# Nanobody mutations at a helical surface of a Rhodococcus TetR regulator

The target, a putative TetR family transcriptional regulator from Rhodococcus: MSSGEASILTAAKALFAERGYASTTIKDIAVAAGYSPALVMKIYGSKARLYSAAIPSAPPMDEDPNADATGNIGCQLVEKLVARRESDETDPWAMLAVHVHEAPDPDAARAEIKERYVHGIARRIGDTEPGLVRSQVVVSLLLGLATGMRTLELLGEDSLSSKDLIRRYGSLIQTVVDEIEPVSEHESDISGTVEE

The starting nanobody (VHH): EVQLVESGGGLVQPGGSLRLSCAASGRLSGVFLFGWFRQAPGKGRELVASILRRAGVQYYPDSVEGRFTISRDNAKRMVYLQMNSLRAEDTAVYYCAAIEYGGDLDNPAYWGQGTQVTVSS

Residues are numbered sequentially along each chain, without an antibody numbering scheme. The site was mostly helical, with a nonpolar patch at target L15, V31 and A32 alongside the charged residues E18, R19, K27 and D28. Binder F32, L52 and L105 covered the patch, while binder R54, Y101, G102 and D104 met the charged residues.

All structures and binding effects described here were computed by a prediction model, and none was measured in the laboratory.

## F32W

The CDR1 mutant F32W was predicted to bind far worse than the starting design. Binder F32 had rested against target L15, D28 and V31, and with tryptophan the model found no reliable binding arrangement. The larger indole may not have fitted that space.

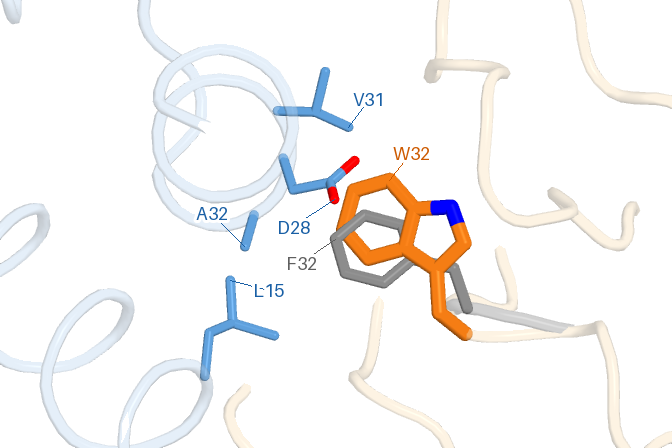
F32W beside target L15, D28, V31 and A32, with the old side chain in gray, the new one in orange and target residues in blue. In every panel, a dashed line is a polar contact in that particular model; the discussion ignores those that don't recur across predictions.

## A55I

Predicted affinity fell with A55I in CDR2. The alanine had only grazed target A14 and T90, and the mutant could not be placed with confidence. A branched side chain may have crowded this edge of the interface.

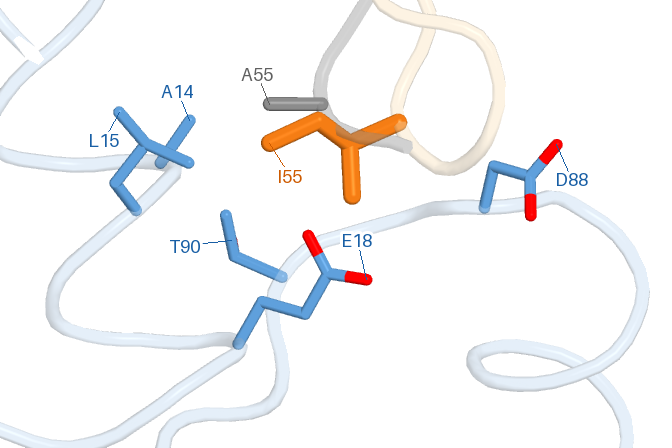
A55I with target A14, L15, E18, D88 and T90.

## R54K

R54K in CDR2 was predicted to be harmless but no improvement, so arginine stayed. It had formed a salt bridge with target E18 while lying near the like charge of target R150. Lysine still lay against E18 but paired with target D88, suggesting a roughly even exchange of charge interactions.

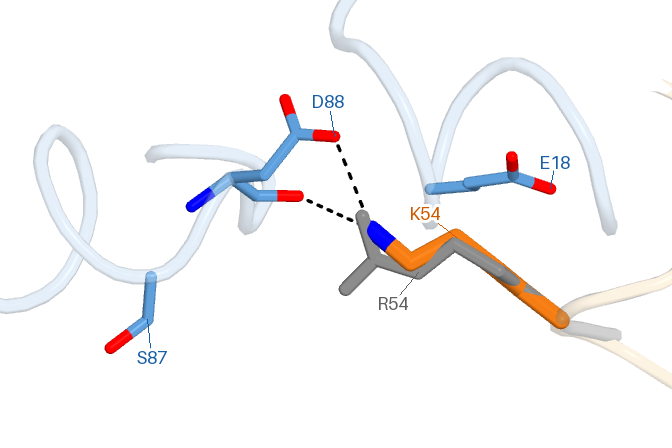
R54K near target E18, S87 and D88.

## L52Y

By the model, the CDR2 mutant L52Y was much less likely to bind. Leucine had nestled against target L15 and A32, whereas tyrosine gave no dependable complex. Its long, rigid ring was probably a poor match for this nonpolar spot.

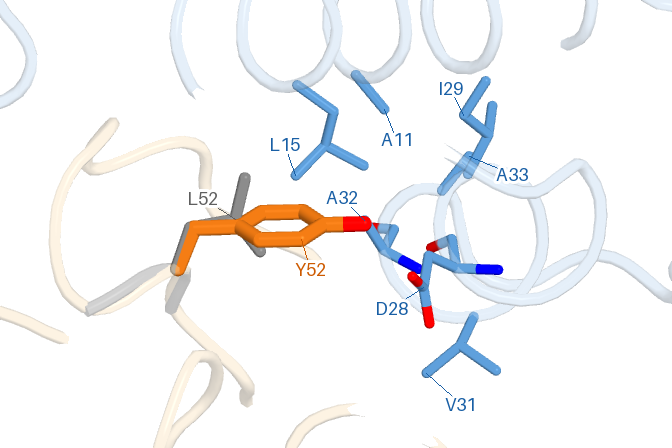
L52Y among target residues including L15, V31 and A32.

## F32Y

The predicted effect of F32Y on the starting design was strongly negative. It added a hydroxyl to the ring that had contacted target L15, D28 and V31, and the binder's placement became uncertain. Burying a hydroxyl is costly without a hydrogen-bond partner, which may have been out of reach in this design.

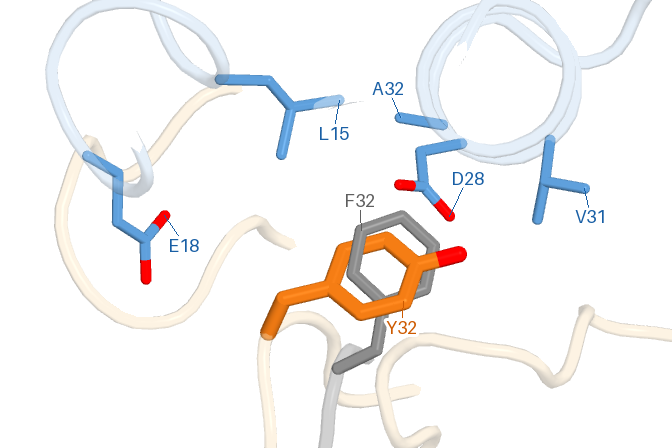
F32Y with target L15, E18, D28, V31 and A32.

## L52D+Y101F

Predicted affinity dropped sharply with L52D+Y101F, and no convincing complex emerged. Aspartate put a charge where binder L52 had touched target L15 and A32. In CDR3, Y101 had leaned on target R19 and hydrogen-bonded to target E18, and phenylalanine lacked its hydroxyl. Either mutation could have caused the loss.

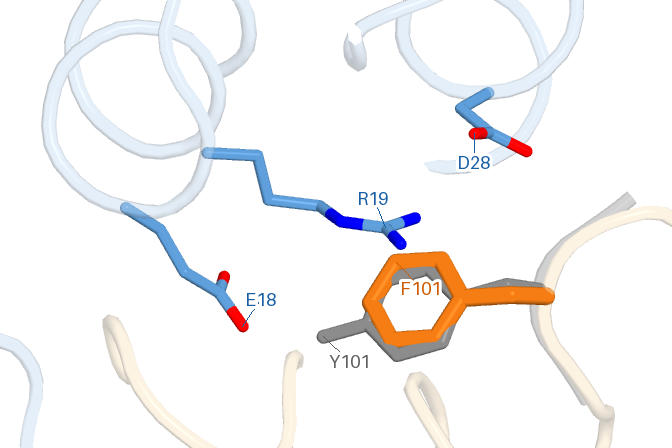
Y101F beside target E18, R19 and D28.

## F32R+G102R

F32R+G102R was predicted to be very harmful. It removed the aromatic ring from target L15, D28 and V31 and replaced a CDR3 glycine whose backbone had hydrogen-bonded to target K27 and D28. Although arginine could in principle pair with D28, the model settled on no clear arrangement. Lost packing, a distorted loop or both may have been responsible.

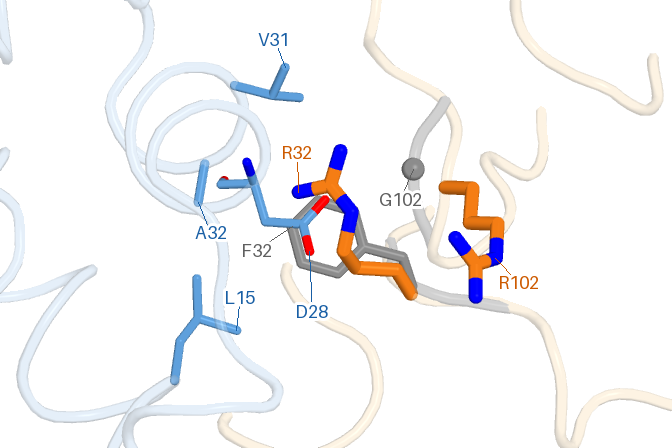
F32R+G102R with target L15, D28, V31 and A32.

## G103W

With G103W in CDR3, the nanobody was predicted to bind far worse. The glycine had only brushed target K27 and V31, and the mutant had no trustworthy placement. Such light contact did not explain the loss, though the loop may have needed glycine's flexibility.

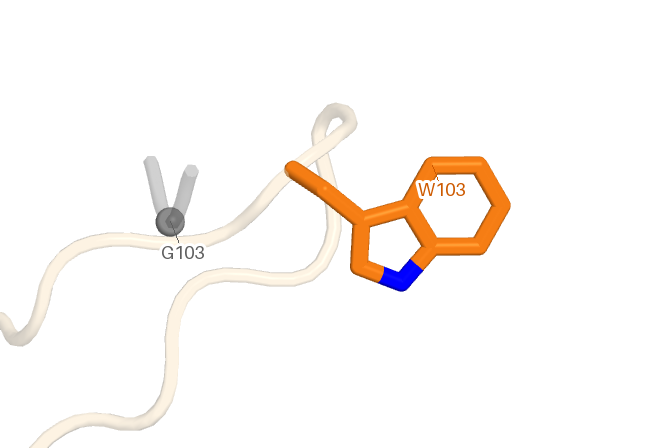
G103W, with no target residue close enough to be drawn.

## G102D

G102D made binding much less likely, by the model. The backbone hydrogen bonds to target K27 and D28 gave way to an uncertain complex. Aspartate may have been repelled by D28, but a need for glycine's compactness and backbone freedom would also fit the earlier arginine-containing mutant.

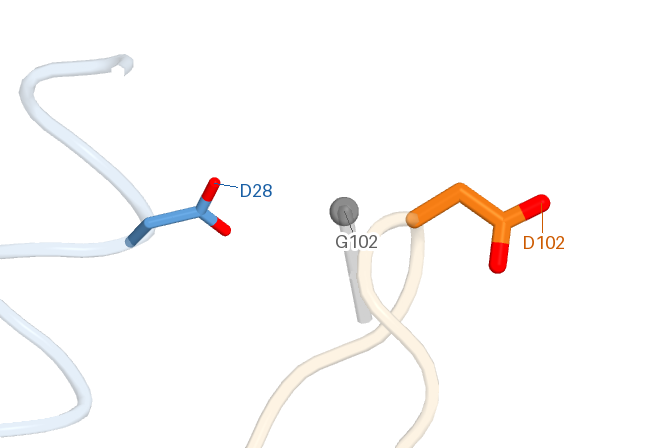
G102D next to target D28.

## L52I+Y59L

Predicted affinity rose with the CDR2 pair L52I+Y59L, which replaced the starting nanobody as the best design so far. Isoleucine preserved the contacts with target L15 and A32. Binder L59 kept tyrosine's contact with target A33 but not G34, and binder F32 gained contact with target A32. The reshaped aliphatic surface may have seated the binder better, though neither mutation was tested alone.

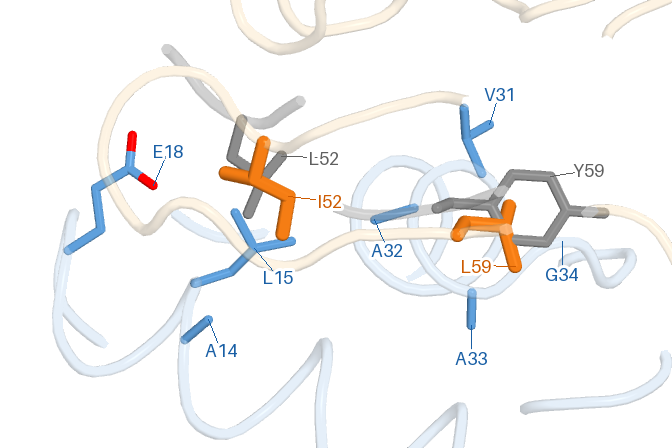
L52I+Y59L with target residues including L15, A32, A33 and G34.

## L33M+R54Y

L33M+R54Y was predicted to bind far worse than the best design so far. Binder L33 in CDR1 had touched target A32, while binder R54 now formed salt bridges with target E18 and D88 and a hydrogen bond to the D88 backbone. The mutant could not be reliably positioned. Losing the positive charge was a plausible cause, but methionine may also have disturbed the packing.

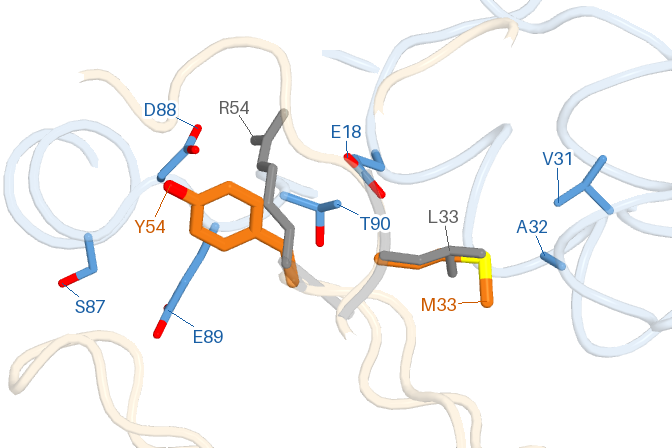
L33M+R54Y with target residues including E18, A32 and D88.

## S50N

S50N in CDR2 was predicted to be helpful and was carried forward with L52I+Y59L. Serine had made no consistent target contact, whereas the longer asparagine hydrogen-bonded to the backbone of target A32, probably anchoring the loop. Binder L33 gained contact with target V31, and binder L59 shifted from target A33 to target S7 and A32. Binder F32 lost its contact with target A32.

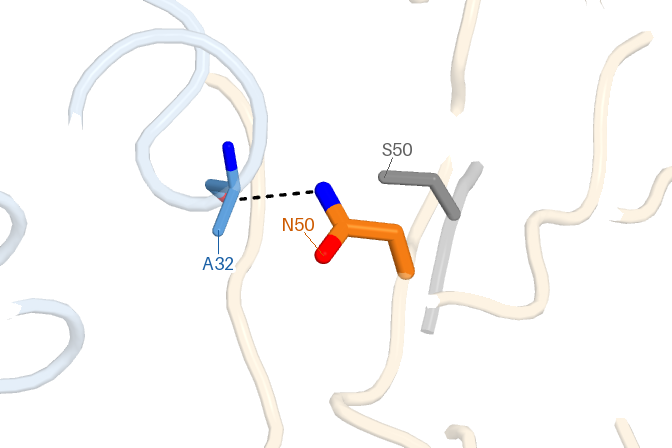
S50N beside target A32.

## I99T

The CDR3 mutation I99T had a large negative predicted effect. Isoleucine had made no persistent contact with the target, yet threonine left the complex poorly defined. Target contacts did not account for this, although the larger nonpolar side chain may have supported the binder's own loops.

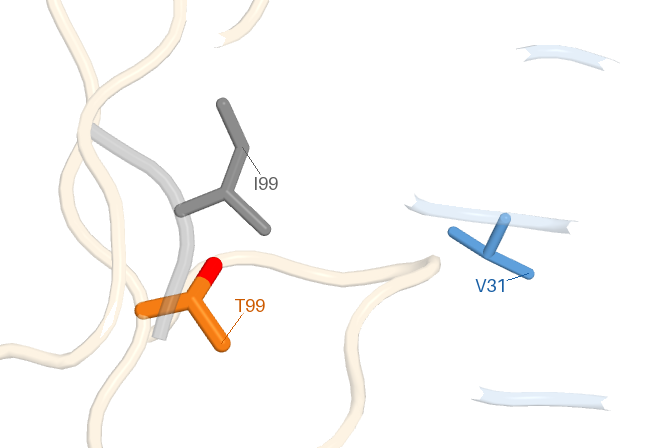
I99T with target V31.

## F32Y+L105Y

F32Y+L105Y was predicted to bind better, and both mutations joined the best design so far. Binder Y32 kept phenylalanine's contacts with target L15 and D28, gave up V31 and hydrogen-bonded to the D28 backbone. In CDR3, Y105 lay against target V31 as leucine had. Binder D104 gained packing against target K27, while framework D62 lost a hydrogen bond to target Y35.

F32Y alone had been predicted to be very harmful in the starting design. L105Y, the accumulated CDR2 mutations or both may have let the tyrosine find a partner, so the gain could not be assigned to one residue.

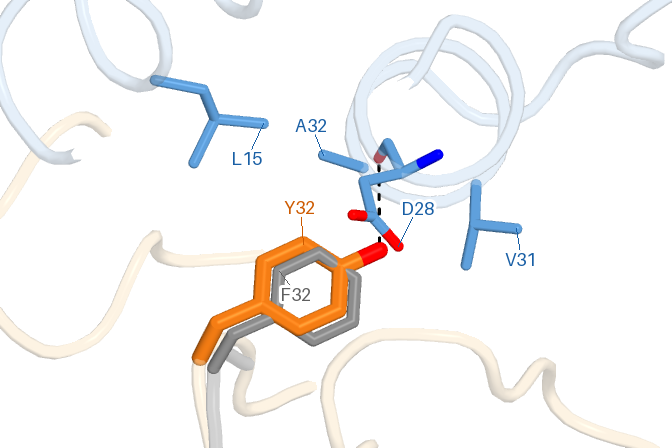
F32Y beside target L15, D28, V31 and A32.

## G30D

Predicted affinity fell steeply with G30D in CDR1. The glycine had no regular partner on the target, and the mutant yielded no credible complex, so contacts offered no explanation. Aspartate may have changed the shape of the loop carrying binder Y32 and L33.

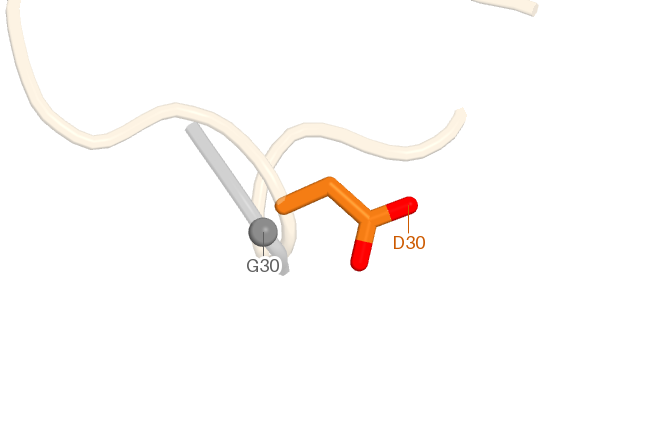
G30D, with no target residue near enough to show.

## P108K

P108K in CDR3 made binding more likely, by the model, and was kept. Neither proline nor lysine consistently touched the target. Binder I52 lost contact with target A32, while binder R53 lost its salt bridge to target D88 and binder R54 its packing there. These losses did not explain the gain, which may have come from a change in loop shape or overall charge.

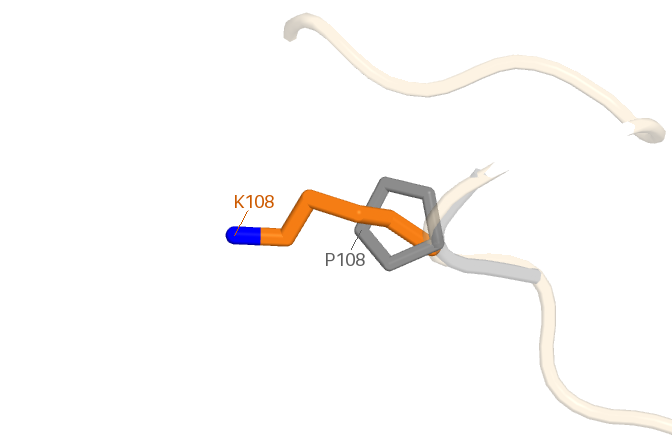
P108K, with no target residue within drawing range.

## The final design

The best design overall carried F32Y+S50N+L52I+Y59L+L105Y+P108K. It was predicted to bind far better than the starting nanobody, with a confidently modelled interface.

Final sequence: EVQLVESGGGLVQPGGSLRLSCAASGRLSGVYLFGWFRQAPGKGRELVANIIRRAGVQLYPDSVEGRFTISRDNAKRMVYLQMNSLRAEDTAVYYCAAIEYGGDYDNKAYWGQGTQVTVSS

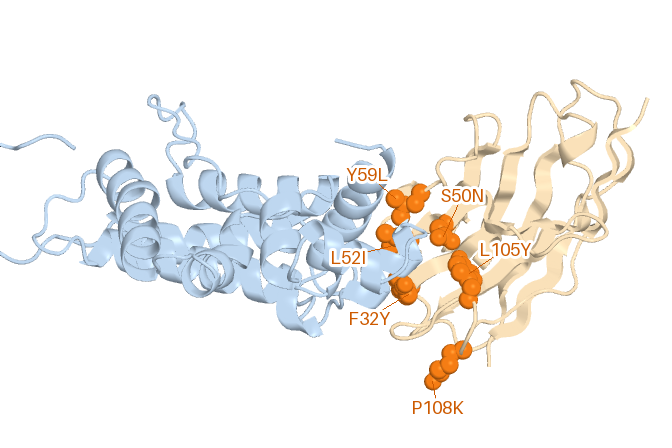
The whole final complex, with the target in pale blue, the binder in pale orange and side chains that differ from the start as orange spheres.

## What this target wants from a binder

The predictions favored closely fitted nonpolar side chains over the helices. In the final design, binder L33 met target V31 and A32, binder I52 met target L15, and binder V57 met target A14. Binder L59 lay across target S7, T10, A11 and A32. The aromatic rings of binder Y32 and Y105 covered target L15 and V31, respectively.

They also favored polar groups able to reach the target backbone. Binder N50, finally bonded to target V31 and A32, was the clearest case because it was introduced alone. Binder Y32 reached the backbone of target D28, but was favored only alongside other mutations.

At the charged border, the favored design retained binder Y101 against target E18 and R19, the binder G102 backbone against target K27 and D28, and binder D104 paired with target K27. Either arginine or lysine suited binder position 54, beside target E18, in the starting design.

The predictions argued against tryptophan at binder position 32, tyrosine at 52 and isoleucine at 55. Charges at 32 and 52 and tyrosine at 54 were also suspect, though tested only in pairs. Positions with little or no target contact mattered too: the model favored lysine at binder position 108, and keeping binder G30, I99 and G103 along with the interface glycine G102.